# Redesigning an antibody Fv against the sulfurtransferase TusA

A cysteine, held in a loop between a leucine and a proline, is the most distinctive residue of this site on TusA, a sulfurtransferase from Rhodobacterales. Nearby helices present a mixture of greasy and charged side chains.

Target sequence: MDSVETIDATGLLCPLPVLKLRKRLKSLAPGDCIEMLADDPAAIVDVPHFCTEAGHELLAATEKSGVQVYIVRKAVADIPTP

Starting Fv: VH: QVQLVQSGAEVKKPGSSVKVSCKASGGTSSNYIISWVRQAPGQGLEWMGWIYIGDGYTNYAQKFQGRVIITADESSNTAYMELNSLKSEDTAVYYCAKPAARPVGSGYYRPVPGLSIWGQGTMVTVSS VL: DIVLTQTPLSLPVSLGDQASISCRSSQSLPPEIQLLLLHWYLQKPGQSPKLLIYKGSNRASGVPDRFSGSGSGTDFTLKISRVEAEDLGVYFCSQLGYMARTTFGAGTKLELK

The structures and binding outcomes described here all come from a prediction model, and none has been measured. Residues are numbered sequentially along each chain, not by an antibody convention.

At the start, the heavy chain covers target Leu13, Pro15, Leu16 and Leu19 and reaches Arg22 and Asp39. The light chain lies along the target helix from Pro41 to His49, with CDR-L3 also meeting Pro15, Val18 and Leu19. Each design is built on and compared with the current lead, initially this Fv.

## 1. Heavy-chain Pro113Leu

Heavy-chain Pro113Leu, in CDR-H3, is predicted to impair binding severely. The proline rests against target Leu13, whereas the leucine finds no lasting contact, and heavy-chain Pro99 loses Leu13 too. Light-chain Tyr98 shifts from target Val45 to Asp46 and Phe50. The larger side chain may fit poorly and disturb the loop around Leu13. The change is dropped.

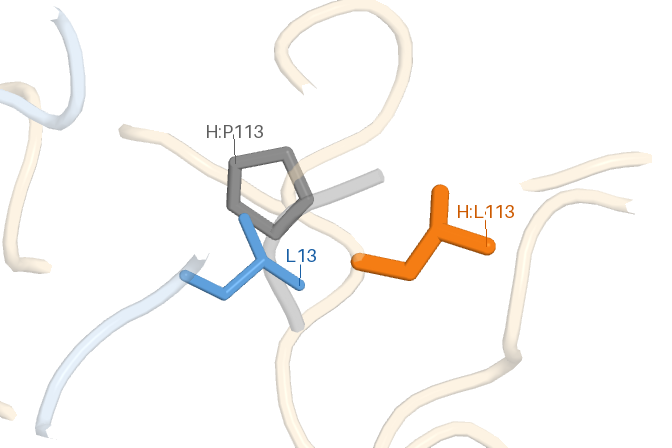
Heavy-chain Pro113Leu beside target Leu13, with the old side chain in gray, the new one in orange and the target in blue. In every panel, a dashed line is a polar contact in that particular model; the text counts only contacts that most of the models share.

## 2. Heavy-chain Pro111Arg

Heavy-chain Pro111Arg, also in CDR-H3, scores about level with the current lead. Arginine keeps the proline's contact with target Leu13 but gives up Gly11, while light-chain Met99 and Ala100 gain packing against target Asp46 and Cys14, respectively. The Gly11 contact appears dispensable, or is offset by these gains. Proline stays.

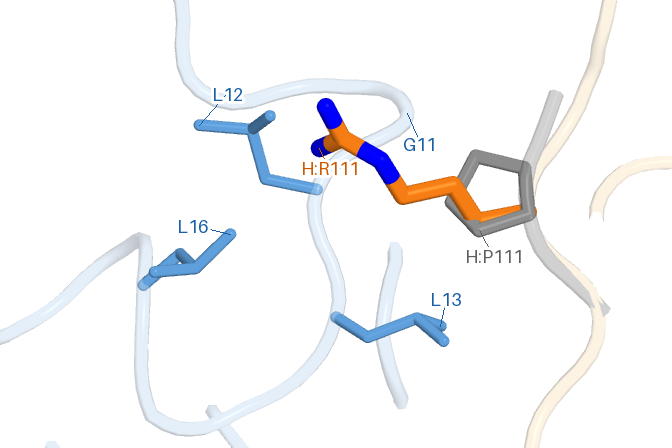
Heavy-chain Pro111Arg with target Gly11, Leu12, Leu13 and Leu16.

## 3. Heavy-chain Pro113Ser

Heavy-chain Pro113Ser is predicted to be tolerated, with no real gain or loss. Serine only grazes target Leu13, where proline sits snugly against it. Read alongside design 1, this suggests that staying compact matters more at this position than the direct contact does. The current lead is unchanged.

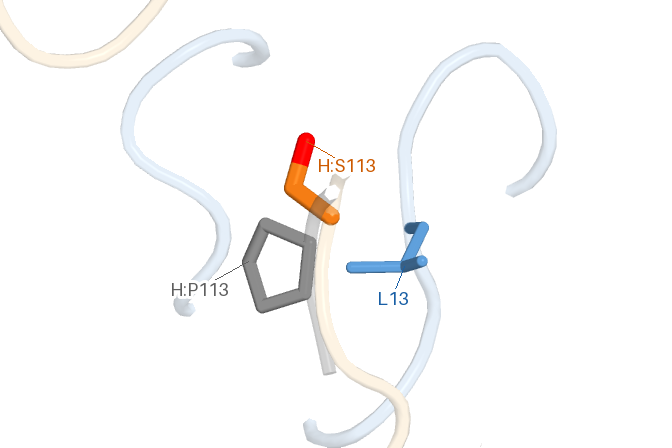
Heavy-chain Pro113Ser next to target Leu13.

## 4. Heavy-chain Tyr52Phe

With heavy-chain Tyr52Phe, in CDR-H2, predicted affinity stays about the same. Either ring lies against target Leu16 and Leu19. Leucine side chains offer a hydroxyl nothing to bond with, so the ring is probably the useful part. Tyrosine is retained.

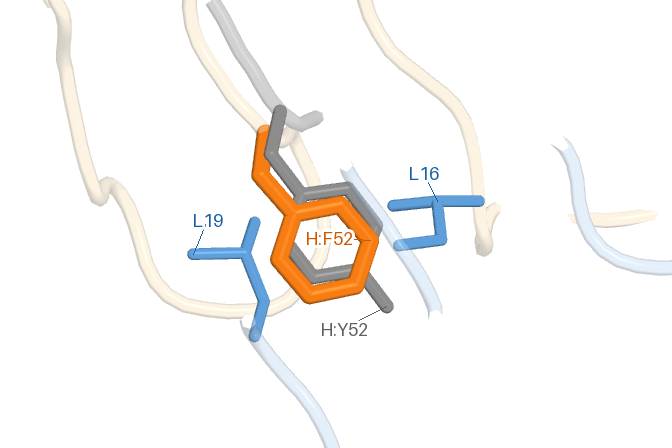
Heavy-chain Tyr52Phe with target Leu16 and Leu19.

## 5. Heavy-chain Arg110His

Heavy-chain Arg110His, in CDR-H3, is equivalent to the current lead by the score. Arginine forms a salt bridge with target Asp39, and the shorter, mostly neutral histidine has no persistent partner. The bridge seems to contribute little, perhaps because pairing the charges only just repays the cost of taking them out of water. The change is not adopted.

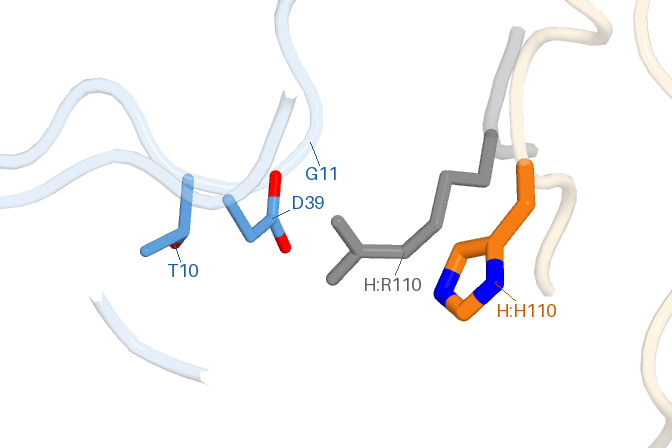
Heavy-chain Arg110His with target Thr10, Gly11 and Asp39.

## 6. Heavy-chain Arg102Glu

Heavy-chain Arg102Glu, in CDR-H3, is predicted to improve binding. Neither side chain touches the target consistently, so the contacts do not explain the result. Reversing the charge could affect the loop's conformation or longer-range electrostatics, but that is conjecture. This design becomes the current lead, and Glu102 is carried forward.

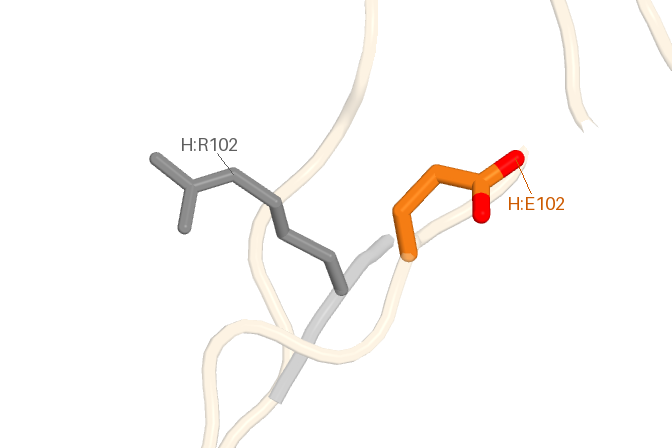
Heavy-chain Arg102Glu, with no target residue near enough to be drawn.

## 7. Light-chain Leu37Ile/Tyr98Ser

Light-chain Leu37Ile/Tyr98Ser scores far below the current lead. In CDR-L1, isoleucine meets target Ala42 as leucine does. In CDR-L3, serine stays against target His49 and adds a hydrogen bond to it, but loses the tyrosine's contact with Val45. Light-chain Met99 also comes away from target Pro15. A hydrogen bond may be a poor exchange for a broad aromatic surface, though this pair alone cannot apportion the loss. Neither change is kept.

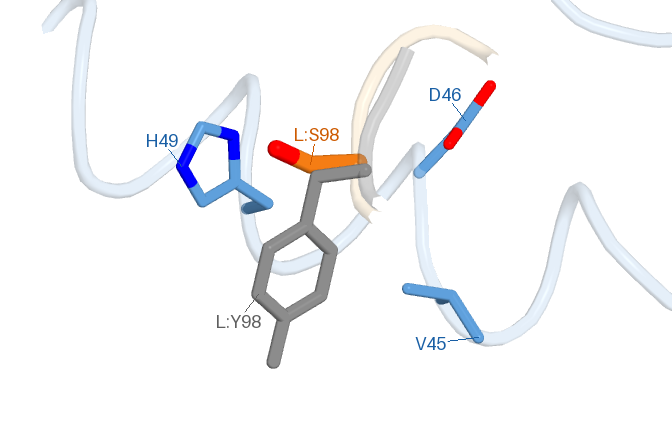
Light-chain Tyr98Ser with target Val45, Asp46 and His49.

## 8. Heavy-chain Ile33Arg

Heavy-chain Ile33Arg, in CDR-H1, is predicted to be highly damaging. Isoleucine sits against target Pro15, which heavy-chain Trp50 and CDR-L3 also surround. The variant cannot be placed reliably on the target, so its contacts are unknown. A long, charged side chain is probably hard to accommodate in this nonpolar cluster. Isoleucine stays.

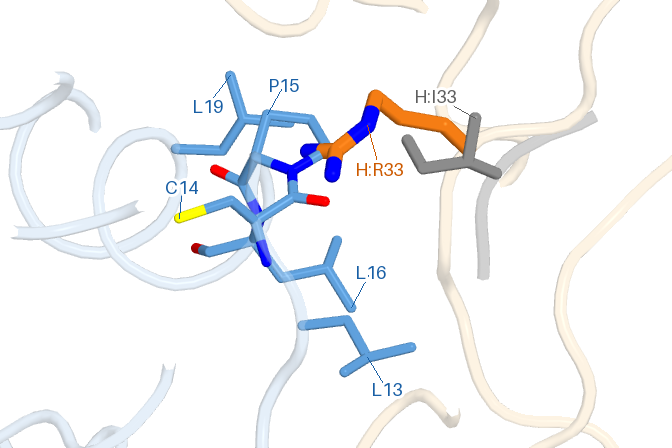
Heavy-chain Ile33Arg laid onto the earlier design's pose, with target Leu13, Cys14, Pro15, Leu16 and Leu19.

## 9. Heavy-chain Asn31Ile/Pro113Val

Predicted affinity decreases sharply with heavy-chain Asn31Ile/Pro113Val. Position 31, in CDR-H1, remains peripheral, brushing target Leu13 and Leu16 instead of Leu12 and Leu16. Valine preserves the proline's contact with Leu13. Light-chain Tyr98 leaves target Val45 for Asp46 and Phe50 and hydrogen-bonds to Glu53.

These contacts offer no clear cause. A branched residue at 113 might strain CDR-H3, which would fit the leucine and serine results, but the change at 31 could also be responsible. Both are discarded.

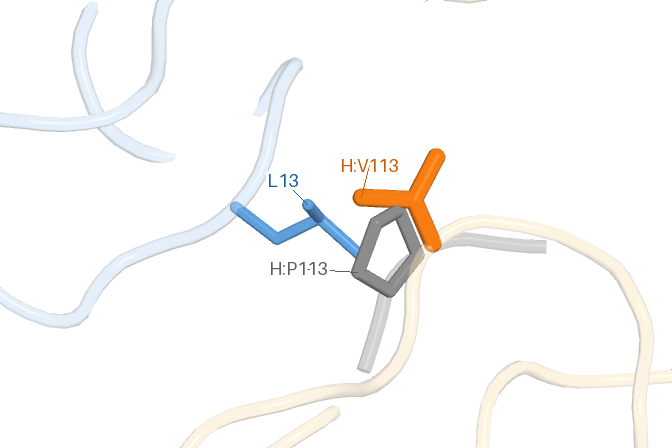
Heavy-chain Pro113Val beside target Leu13.

## 10. Light-chain Leu37Phe/Tyr98Gln

Light-chain Leu37Phe/Tyr98Gln is inferior to the current lead by the score. Phenylalanine keeps target Ala42 and extends to Val45, while glutamine keeps His49 and lets go of Val45. Covering Val45 from another position may not replace what the tyrosine supplies, or the phenylalanine may itself fit poorly. The current lead stands.

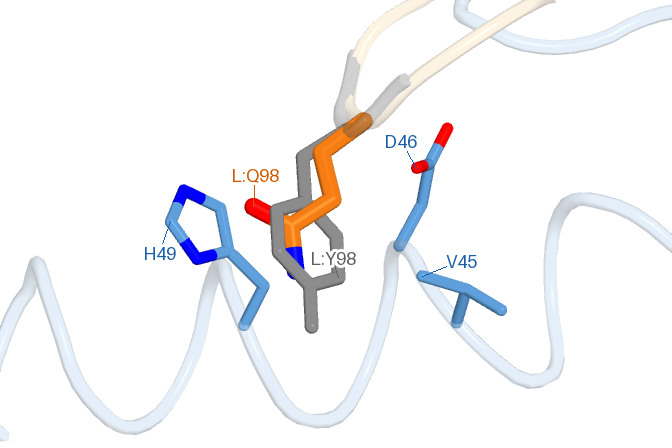
Light-chain Tyr98Gln with target Val45, Asp46 and His49.

## 11. Light-chain Met99Ala/Ala100Val

Light-chain Met99Ala/Ala100Val, in CDR-L3, is predicted to impair binding. Methionine spans target Pro15, Val18 and Leu19. Alanine loses that packing and retains only the backbone hydrogen bond to target Asp46. Valine at 100 keeps target Pro15 and adds Cys14. The likeliest reading is that the added contact cannot make up for the methionine's hydrophobic reach, although the changes are not tested separately. Neither is carried forward.

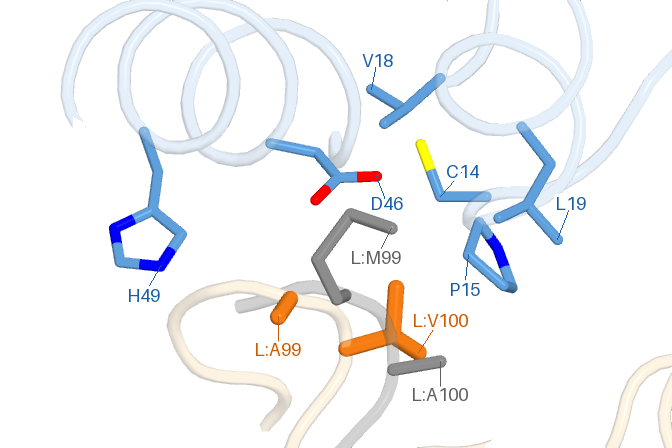
Light-chain Met99Ala/Ala100Val with target Cys14, Pro15, Val18, Leu19, Asp46 and His49.

## 12. Heavy-chain Trp50Asn

Heavy-chain Trp50Asn, in CDR-H2, scores far below the current lead. Tryptophan covers target Pro15 and Leu19, and with asparagine the model reaches no dependable arrangement of the complex. A small polar amide presumably cannot stand in for the wide indole face on this greasy patch. Tryptophan is retained.

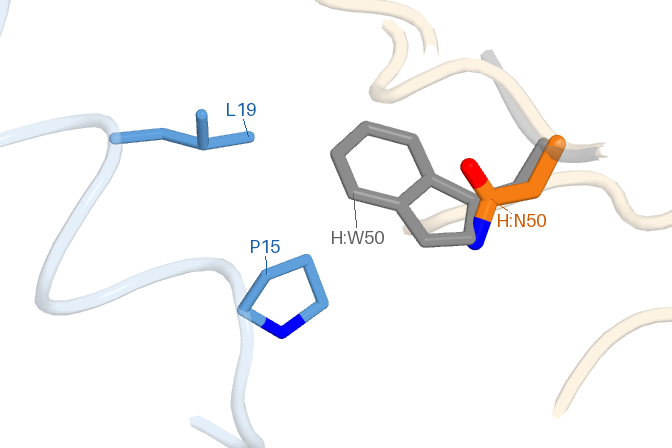
Heavy-chain Trp50Asn superimposed on the earlier design's pose, with target Pro15 and Leu19.

## 13. Light-chain Leu37Ile

On its own, light-chain Leu37Ile is predicted to be damaging. Both isomers touch target Ala42, so the contacts leave the loss unexplained, though branching closer to the backbone may suit CDR-L1 less well. The drop is smaller than in design 7, which suggests that light-chain Tyr98Ser adds harm of its own there. Leucine stays.

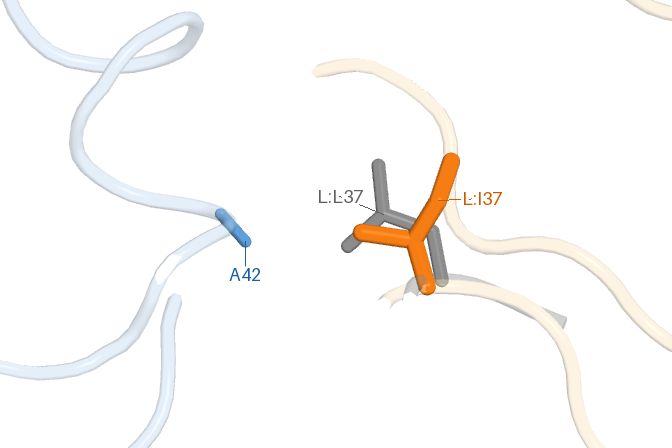
Light-chain Leu37Ile next to target Ala42.

## 14. Heavy-chain Tyr52Arg/Val112Ser

Heavy-chain Tyr52Arg/Val112Ser is greatly inferior by the score. In the current lead, the tyrosine lies on target Leu16 and Leu19, and the CDR-H3 valine only skims Leu13. The variant's placement is too uncertain to read contacts from. Since phenylalanine is tolerated at 52, putting a charge against the leucines is a plausible cause, but an effect of the serine cannot be excluded. Both changes are dropped.

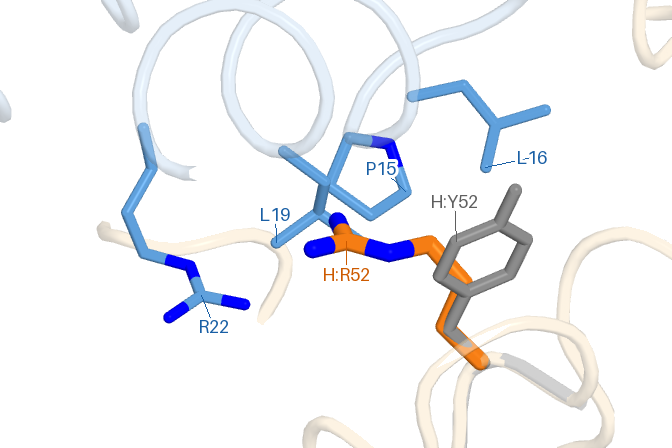
Heavy-chain Tyr52Arg laid onto the earlier design's pose, with target Pro15, Leu16, Leu19 and Arg22.

## 15. Heavy-chain Tyr57Glu/light-chain Leu96Ile

Predicted affinity increases with heavy-chain Tyr57Glu/light-chain Leu96Ile. The CDR-H2 tyrosine leans on target Leu19 and Arg22. Glutamate keeps the Leu19 contact and forms a salt bridge with Arg22, matching a positive charge beside the hydrophobic patch. At light-chain position 96, in CDR-L3, neither residue steadily engages the target.

Light-chain Tyr98 also moves from target Val45 to Asp46 and Phe50 and hydrogen-bonds to Glu53. The same shift accompanies the large loss in design 9, so it is no sure sign of improvement. The salt bridge is the most direct explanation, but neither change is isolated. Both enter the current lead.

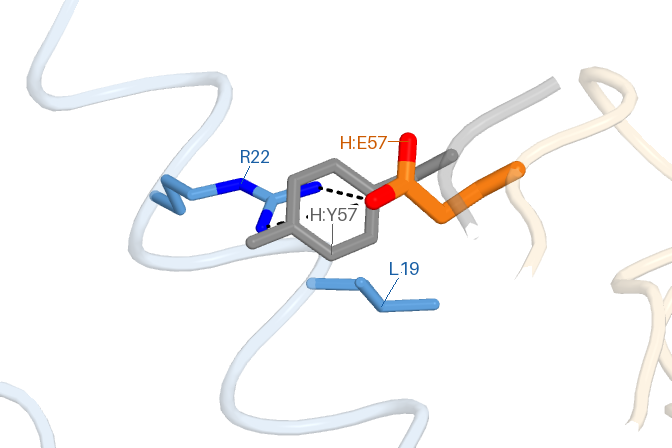
Heavy-chain Tyr57Glu with target Leu19 and Arg22.

## 16. Heavy-chain Gly114Tyr

Heavy-chain Gly114Tyr, in CDR-H3, scores below the current lead. Glycine has no regular target contact, whereas tyrosine meets Leu13 and hydrogen-bonds to Asp40. Heavy-chain Asn31 settles against target Leu12 and Leu16, and heavy-chain Pro111 against Gly11, but heavy-chain Arg110 loses its bridge to target Asp39.

Design 5 loses that bridge without penalty, so crowding or the loss of glycine's backbone freedom seems a likelier cause. Extra contacts need not mean higher predicted affinity. Glycine is retained.

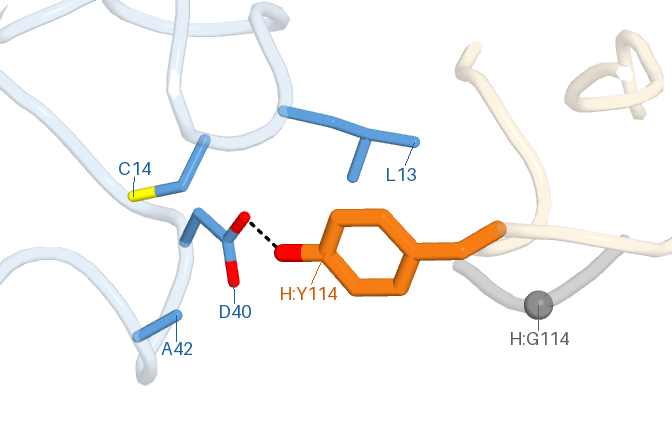
Heavy-chain Gly114Tyr with target Leu13, Cys14, Asp40 and Ala42.

## The final design

The best overall is design 15, carrying heavy-chain Arg102Glu/Tyr57Glu and light-chain Leu96Ile. It scores far above the starting Fv, and its interface is predicted with confidence.

Final Fv: VH: QVQLVQSGAEVKKPGSSVKVSCKASGGTSSNYIISWVRQAPGQGLEWMGWIYIGDGETNYAQKFQGRVIITADESSNTAYMELNSLKSEDTAVYYCAKPAAEPVGSGYYRPVPGLSIWGQGTMVTVSS VL: DIVLTQTPLSLPVSLGDQASISCRSSQSLPPEIQLLLLHWYLQKPGQSPKLLIYKGSNRASGVPDRFSGSGSGTDFTLKISRVEAEDLGVYFCSQIGYMARTTFGAGTKLELK

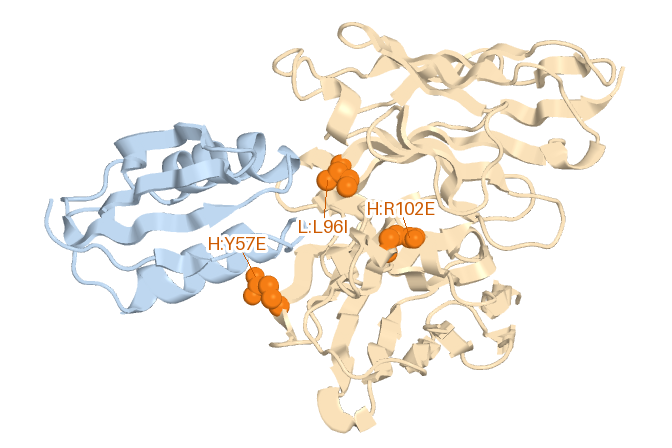
The whole final complex, with the target in pale blue, the binder in pale orange and the side chains that differ from the start as orange spheres.

## What TusA wants from a binder

The predictions favor hydrophobic cover over target Pro15, Leu16, Val18 and Leu19. This comes from an aliphatic residue at heavy-chain 33, tryptophan at heavy-chain 50, tyrosine or phenylalanine at heavy-chain 52 and, probably, a long nonpolar side chain such as methionine at light-chain 99. Designs that bring charge or much smaller side chains into this cluster score lower.

Along the target helix from Pro41 to Glu53, the predictions favor leucine at light-chain 37 and, on evidence from paired changes, tyrosine at light-chain 98. Around target Leu13, they favor compact CDR-H3 residues, with proline or serine at heavy-chain 113 and glycine at 114, and added bulk at either position is best avoided. Heavy-chain 110 and 111 appear more permissive.

Finally, the predictions favor glutamate at heavy-chain 102, for reasons the contacts do not show, and glutamate at heavy-chain 57, facing target Arg22, in combination with light-chain Ile96. The preferred pattern is an intact nonpolar center with a complementary charge at its edge.